How does an antibody hold a surface that sets small, greasy side chains beside acidic and polar ones? This site on the molybdopterin synthase sulfur carrier subunit from Betaproteobacteria pairs a partly hydrophobic helical face with loops rich in aspartate, threonine and glutamine. A binder has to cover the first without stranding the polar groups of the second. Every structure and outcome here is computed, and none has been checked by experiment.

The target sequence is: MLHILYFGHLVDALGTASEDFELPQTQTTVAGLCAILAERGAVWHEALIGNKSLKITVNKQFVDTDNLLKDGDEVAFVAFMVG

The starting antibody Fv is: VH: DVQLQESGPSLVKPSQTLSLTCSVTGDSITNRSWSWIRKFPGNRLEYMGYVYSDGDTNYNPSLKSRISITRDTSKNQYYLDLNSVTTEDTATYYCANLFSGYWGQGTLVTVSA VL: DIVLTQSPATLSVTPGNSVSLSCRASQSVSVVLHWYQQKSHESPRLLIKYASTLESGIPSRFRGRGRGTRFRLSINSVETEDFGMYFCQQSFTPLFTFGGGTKLEIK

Co-folded model of the target and the binder:
């Protein structure tokens, strides 16, 4: 079970500020999480895959997308305005 | 700019421990996850393992009994120890951050009697 | 483990012609598949992330596409500097894995 937080313009764009998320299989990376969430729709894909200004923390540390996710992790997505 | 450099012996005898150092400049090693990858003769690439920004590790199961990846944050270095090597461990060894595309230049390690 | 199978193993091409390289995953990796180029005596160079996103400084003649289990790397009008090895790599789930590579060589 991950605890996911959305900050900035992501709250309005995605319609939520947080969620508890269970990965559908064994451990995955931050990139894998972004790809799974992006399958929800075009807005999710643009926000999490297409946004090169996206910043991501795991347990309050900024990480790159190779970082492995563990059960109980807090994942935060922070988006800058695109354009 | 992040730069990585491997260092260590180029020749190791069978049954010994292969020990390599990756020196990182341009960022703190605690800000990223770091890996060791090796390239065998014949161009096959193999992921060996990862050390995460929090210090936890993840190893290739085929190496799990022999591999250790550690770091020294005061020196901004991380390390590979591979125990009980055989000639099949002869390869070019790279330190890398895979997703960002930062790689060292690689070091050839030959395991030979 | 997710096995990445690249085909063909070797691709001979005359400069100026276009080519396409294939990577097939044994199970879905969504779009978390990346492409590397490696020339002789050089370290691997990241070309494309997330199946289709061109890395900074990579010429626009390189294009990636695909999702799930089927991926392709295309090179329009191959130049002499493009010859070398090409690898796909997945980081969707551990163990991270590489394809066996495609050698692009002059015809």
């Amino acid at each position: 079970m991950l605890h996911i937080l959305y900050f900035g313009h992501l709250v309005d764009a995605l319609g939520t500020a947080s969620e508890d998320f269970e990965l559908p299989q064994t451990q995955t990376t931050v990139a894998g999480l972004c790809a799974i969430l992006a399958e929800r729709g075009a807005v999710w894909h643009e926000a999490l895959i297409g946004n090169k200004s996206l910043k991501i923390t795991v347990n309050k540390q900024f990480v790159d997308t190779d970082n492995l996710l563990k059960d109980g992790d807090e994942v935060a997505f922070v988006a800058f305005m695109v354009g | 700019d992040v730069q990585l450099q491997e260092s260590g012996p180029s020749l190791v005898k069978p049954s010994q421990t292969l020990s390599l150092t990756c020196s990182v400049t341009g960022d703190s090693i605690t800000n990223r996850s770091w890996s060791w990858i090796r390239k065998f003769p014949g161009n096959r690439l193999e992921y060996m393992g990862y050390v995460y920004s929090d210090g936890d590790t993840n190893y290739n199961p085929s190496l799990k009994s022999r591999i250790s990846i550690t770091r020294d944050t005061s020196k901004n270095q991380y390390y590979l120890d591979l125990n009980s090597v055989t000639t099949e461990d002869t390869a070019t060894y790279y330190c890398a951050n895979l997703f960002s595309g930062y790689w060292g230049q690689g070091t050839l390690v030959t395991v030979s009697a | 483990d997710i096995v990445l199978t690249q085909s063909p193993a070797t691709l001979s091409v005359t400069p100026g012609n276009s080519v396409s390289l294939s990577c097939r995953a044994s199970q879905s990796v969504s779009v978390v598949l990346h492409w590397y180029q490696q020339k002789s005596h050089e370290s691997p160079r990241l070309l494309i992330k997330y199946a289709s996103t061109l890395e900074s400084g990579i010429p626009s003649r390189f294009r990636g596409r695909g999702r799930g289990t089927r991926f392709r790397l295309s090179i329009n009008s191959v130049e002499t500097e493009d010859f070398g090895m090409y690898f796909c790599q997945q980081s969707f789930t551990p163990l991270f894995t590489f394809g066996g590579g495609t050698k692009l060589e002059i015809k």

HC and LC mark the binder's heavy and light chains, each numbered sequentially. At the outset, the LC faces the target's helical A31, A35 and E39 and the loop at Q27 to T29, while the HC meets the loop from D64 to L68. Each mutant is built on, and compared with, the best design so far.

Does predicted binding survive HC S33H with LC F92N intact? No, it weakens sharply. LC F92 lies against target G32 and I36, its backbone hydrogen-bonded to T28 and T29, while HC S33 only grazes target D64. The mutant has no reliable docking position. Losing the ring's hydrophobic cover is a plausible cause, though histidine could also crowd the HC side.

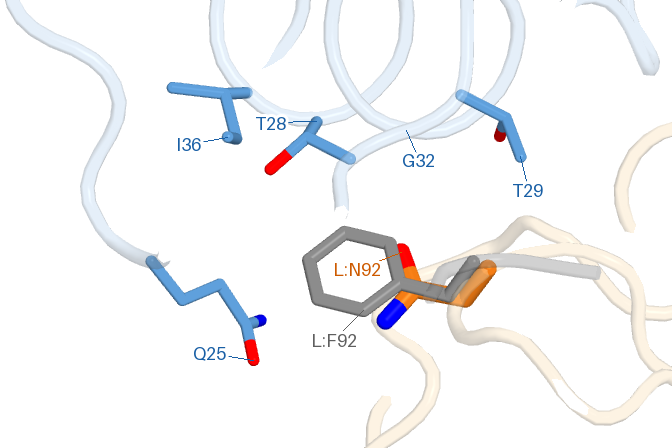
LC F92N near target T28, T29, G32 and I36, with the old side chain gray, the new one orange and target residues blue. Dashes in these pictures mark polar contacts in a single prediction; the text goes by what most predictions agree on, which may be fewer bonds.

Is the predicted effect of HC S33R with HC Y50K on affinity positive, negative, or null? Strongly negative. The original residues only brush target D64 and D66. Positive charges might seem natural partners for these acids, but no dependable complex emerges, perhaps because the long side chains do not fit.

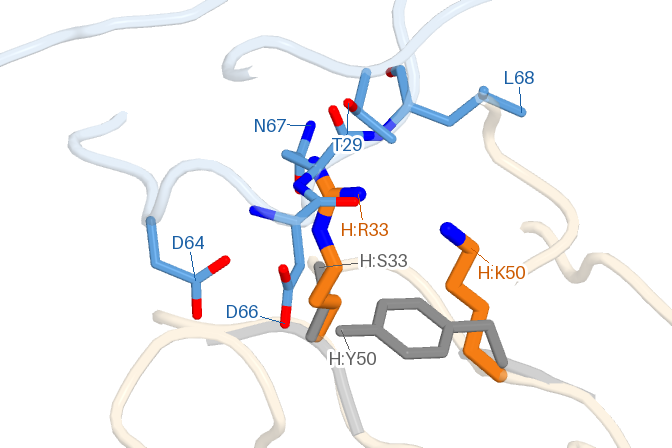
HC S33R and HC Y50K, laid onto the earlier design's pose, near target D64, D66 and N67.

HC R32S with HC D54S: keep or toss, binding-wise? Keep; predicted binding improves. HC R32 hardly reaches target D64, whereas the serine hydrogen-bonds to it. HC S33 gains a hydrogen bond to the same aspartate, and HC F99 settles against it. HC 54 stays in marginal contact with target Q61. Short hydroxyl groups appear to suit D64, although removing the binder's aspartate may help too. Both mutations carry forward.

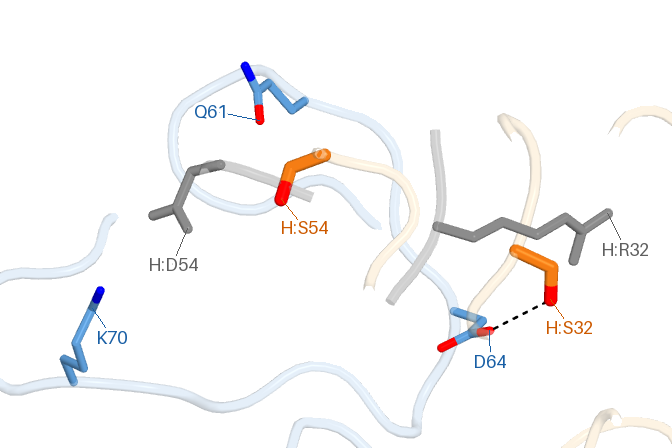
HC R32S and HC D54S with target Q61, D64 and K70.

Would HC S53Y with LC T93S hurt the binder's grip on the target? Yes, it is predicted to weaken greatly. HC S53 hydrogen-bonds to the backbone of target F62, and LC T93 to that of target Q27. The mutant cannot be placed with confidence. Serine retains threonine's hydroxyl, so the bulky tyrosine is the likelier culprit, though neither is tested alone.

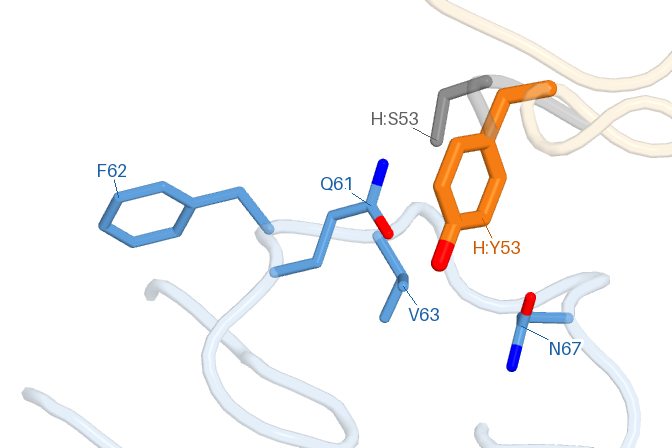
HC S53Y near target Q61, F62, V63 and N67.

Does modelled binding come through HC Y52W with LC F96V intact? No, it falls steeply. HC Y52 rests on target N67 and L68, and LC F96 on target T29 and D66. With one ring enlarged and the other removed, the binding position becomes uncertain. Crowding, a cavity or both could be responsible.

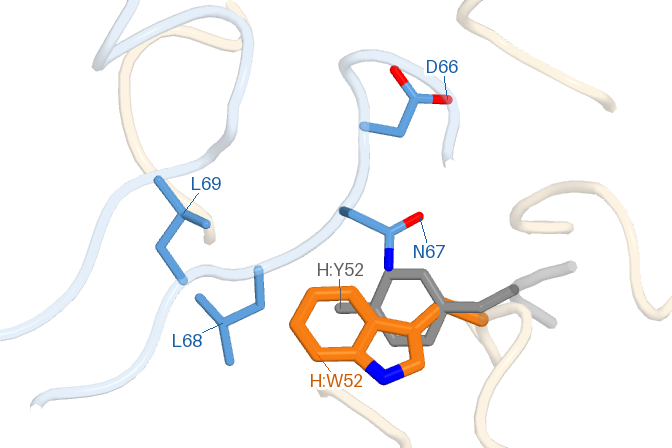
HC Y52W near target D66, N67 and L68.

Is the expected effect of HC S33A, LC F92L and LC P94G positive, negative, or null? Heavily negative. Alanine lacks the hydroxyl that HC S33 offers target D64, and leucine replaces the flat ring over target G32 and I36. Glycine removes the proline touching target Q27 and L68 and probably loosens CDR-L3. No convincing arrangement remains to show which matters most.

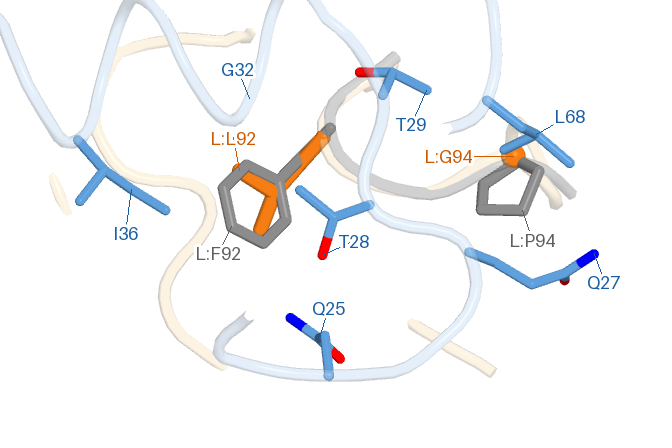
LC F92L and LC P94G near target Q27, T29, G32, I36 and L68.

LC Y50R with LC S91T: keep or toss? Toss; predicted binding is far worse. LC Y50 covers target A31 and I49, a nonpolar patch that seems ill suited to a charge. LC S91 bonds to target T29 through its backbone, which threonine's branching might disturb. These remain inferences, as the mutant has no trustworthy docked structure.

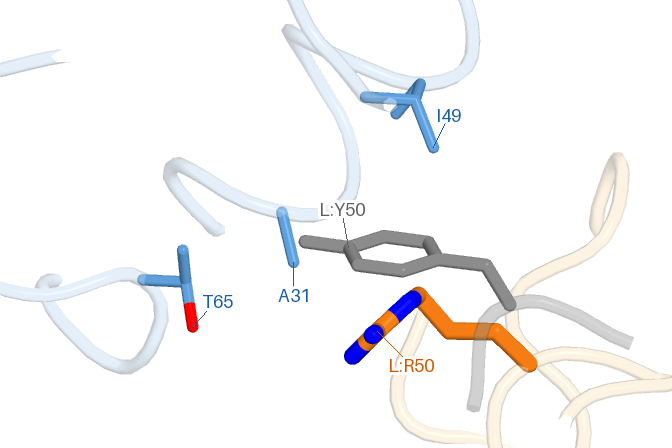
LC Y50R near target A31, I49 and T65.

Would HC Y50R, LC S91L and LC F96N loosen the modelled grip? Yes, severely. HC Y50 now hydrogen-bonds to the backbone of target D66, LC S91 bonds to target T29, and LC F96 lies against both target residues. The mutant finds no well-defined position, possibly because this shared corner loses its aromatic rings while gaining a bulky leucine.

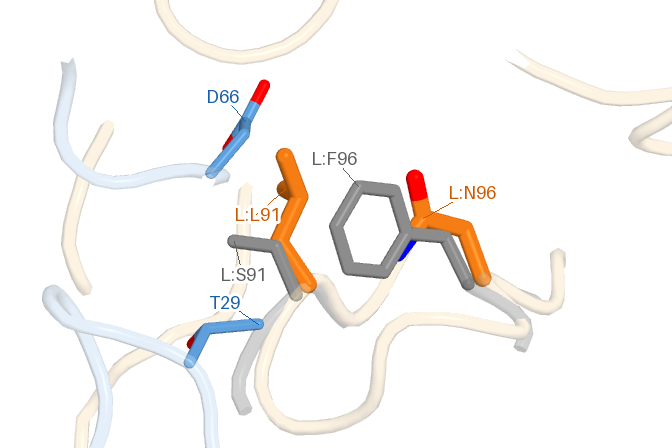
LC S91L and LC F96N, laid onto the earlier design's pose, beside target T29 and D66.

Does predicted binding survive HC Y50A, LC Y50R and LC F96Y intact? No, it weakens greatly. HC A50 gives up the bond to target D66. LC R50 still touches target I49 but leaves A31 and sits near target K52, where like charges probably repel. LC Y96 keeps the old packing and adds a hydrogen bond to target D66. Elsewhere, HC S32 loses its bond to target D64, LC V31 leaves target A35, and LC F92 loses its backbone pairing with target T29.

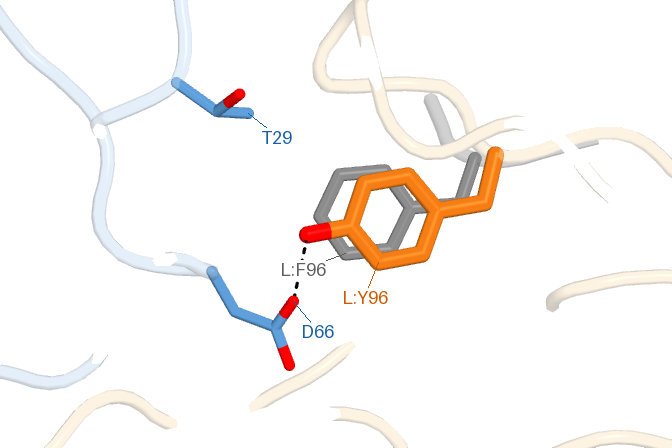
LC F96Y with target T29 and D66.

Is the computed effect of HC F99A, LC V32A and LC F96Y positive, negative, or null? Strongly positive, and all are kept. LC Y96 again adds a hydrogen bond to target D66 without losing its packing. HC A99 retains contact with target D64 but gives up T65 and a backbone bond to D66, while LC A32 only skims target A31 and A35.

HC S33 and HC Y50 now press on target D66, and LC S30 bonds to the backbone of target A35, although HC S32 loses its bond to D64. The smaller side chains may let the surfaces settle closer. LC F96Y also appears in the previous mutant, so it is no guarantee by itself.

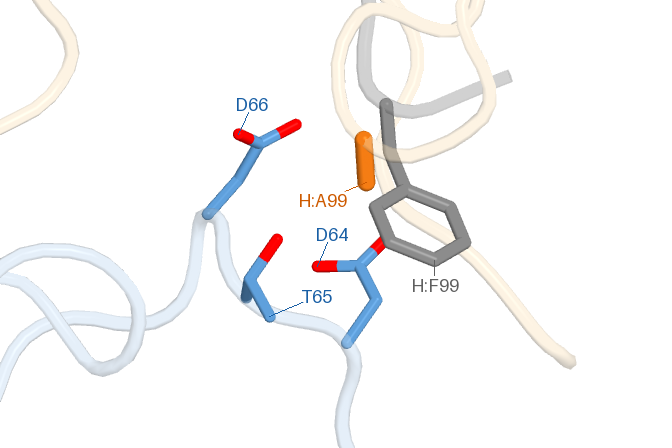
HC F99A near target D64, T65 and D66.

HC S33I, HC Y52F and LC Y50M: keep or toss? Toss; expected binding drops a long way. Isoleucine cannot supply serine's side-chain hydrogen bond to target D64. Phenylalanine keeps a ring for target N67 and L68, but methionine removes the one spanning target A31, A35 and I49. The docking is too uncertain to apportion blame.

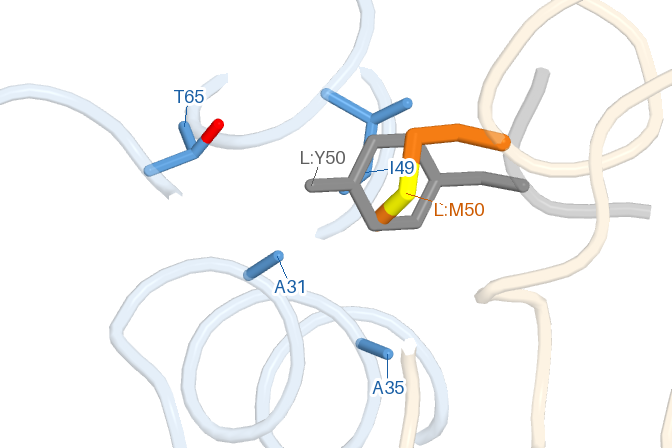
LC Y50M near target A31, A35 and I49.

Would HC Y52N with LC Y50D hurt the predicted grip? Yes, badly. Small polar residues replace the rings covering target N67 and L68 on one side and A31, A35 and I49 on the other. No credible complex forms, consistent with lost packing and a charge facing nonpolar surface.

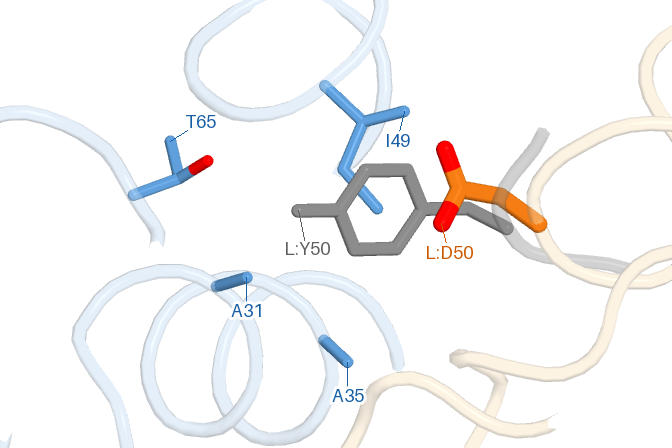
LC Y50D near target A31, A35 and I49.

Does modelled binding survive HC L98G with LC V31L intact? Yes, and it improves, so both stay. LC L31 keeps valine's contacts with target A35 and E39 and extends along the helix to A38. HC 98 is scarcely in touch with target D66 before or after. HC Y50 loses its hold on D66, and LC T53 its hydrogen bond to target H45. Leucine's reach may outweigh these losses, but the glycine could also contribute.

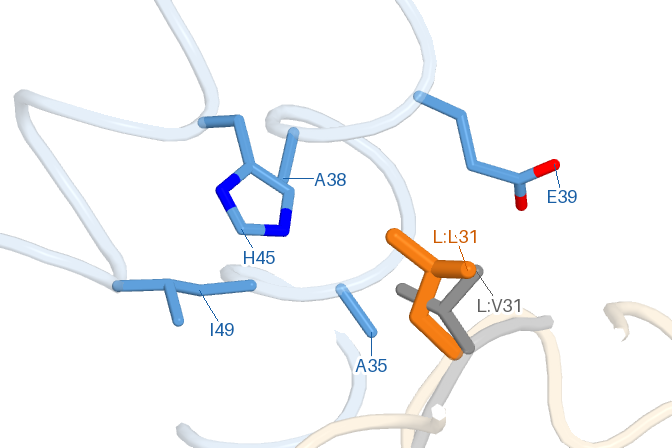
LC V31L with target A35, A38 and E39.

Is the predicted effect of HC Y52Q, LC A32M and LC F92H positive, negative, or null? Very negative. HC Q52 hydrogen-bonds to target N67 and the backbone of L68, LC M32 contacts target A31, G32 and A35, and HC Y50 regains target D66. But LC H92 merely brushes target Q27, abandoning phenylalanine's packing on P24, Q25, G32 and I36 and its bonds to T29. Hydrogen bonds from HC A99, LC Q27 and LC S30 also vanish. The new contacts apparently cannot repay these losses.

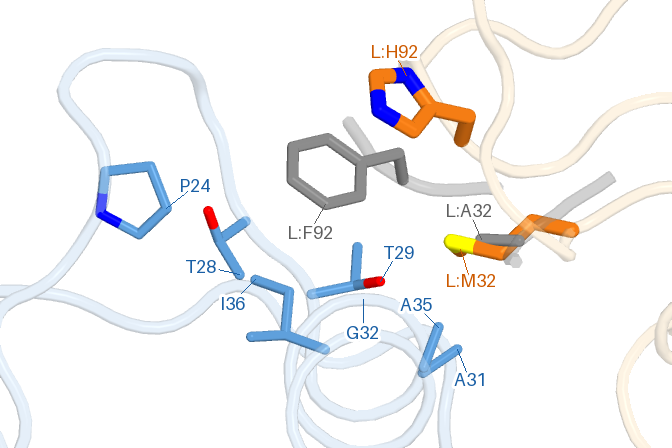
LC F92H and LC A32M near target P24, T29, A31, G32, A35 and I36.

LC S28H with LC Y50L: keep or toss? Toss; computed binding is much worse. LC 28 goes from no lasting contact to grazing target E39. LC L50 holds target I49 but loses A31 and A35, suggesting that hydrophobicity cannot replace the ring's breadth. LC L31 also leaves target A38, and HC A99 and LC Q27 lose their bonds to target D66 and Q25.

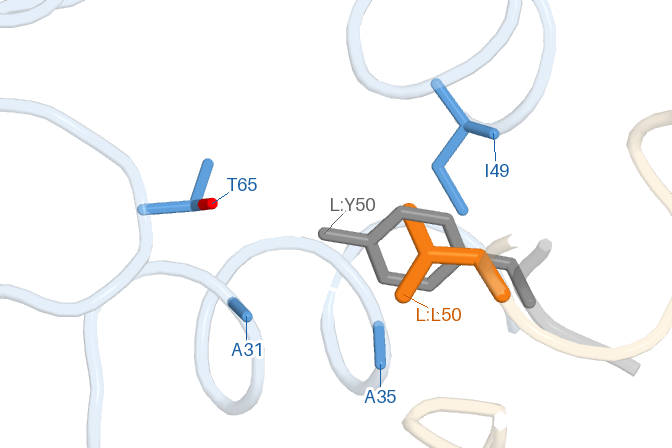
LC Y50L near target A31, A35 and I49.

The best design overall carries HC R32S, D54S, L98G and F99A with LC V31L, V32A and F96Y. It has a confidently modelled interface and is predicted to bind far better than the start.

Its sequence is: VH: DVQLQESGPSLVKPSQTLSLTCSVTGDSITNSSWSWIRKFPGNRLEYMGYVYSSGDTNYNPSLKSRISITRDTSKNQYYLDLNSVTTEDTATYYCANGASGYWGQGTLVTVSA VL: DIVLTQSPATLSVTPGNSVSLSCRASQSVSLALHWYQQKSHESPRLLIKYASTLESGIPSRFRGRGRGTRFRLSINSVETEDFGMYFCQQSFTPLYTFGGGTKLEIK

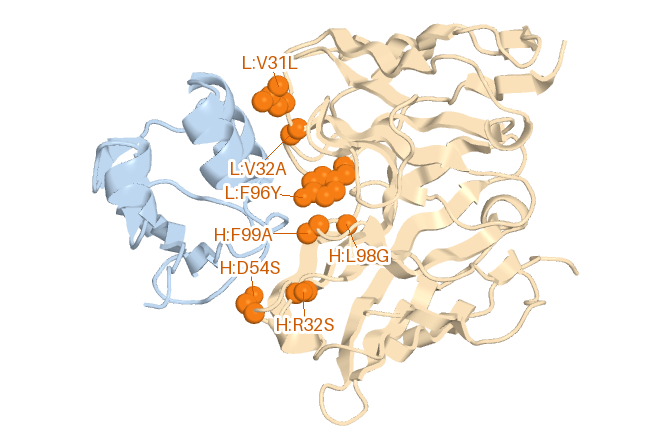
The whole final complex, with the target pale blue, the binder pale orange and side chains that differ from the start as orange spheres.

What does this target want from a binder? The predictions favor aromatic rings on its nonpolar patches: LC Y50 over target A31, A35 and I49, LC F92 over G32 and I36, and HC Y52 over N67 and L68. Leucine at LC 31 extends that cover. For the acids, they favor hydroxyls from HC S33 to target D64 and LC Y96 to D66, plus a salt bridge from framework LC R67 to E39. CDR-L3, from LC S91 to P94, holds the target's Q27 to T29 loop, largely through backbone hydrogen bonds. Small residues at HC 32, 98 and 99 and LC 32 accompany the gains.

The predictions discourage bulk at HC 33, charge at position 50 of either chain, and replacing LC Y50, LC F92 or HC Y52. Because every mutation is tested in company, these preferences are inferred from combinations.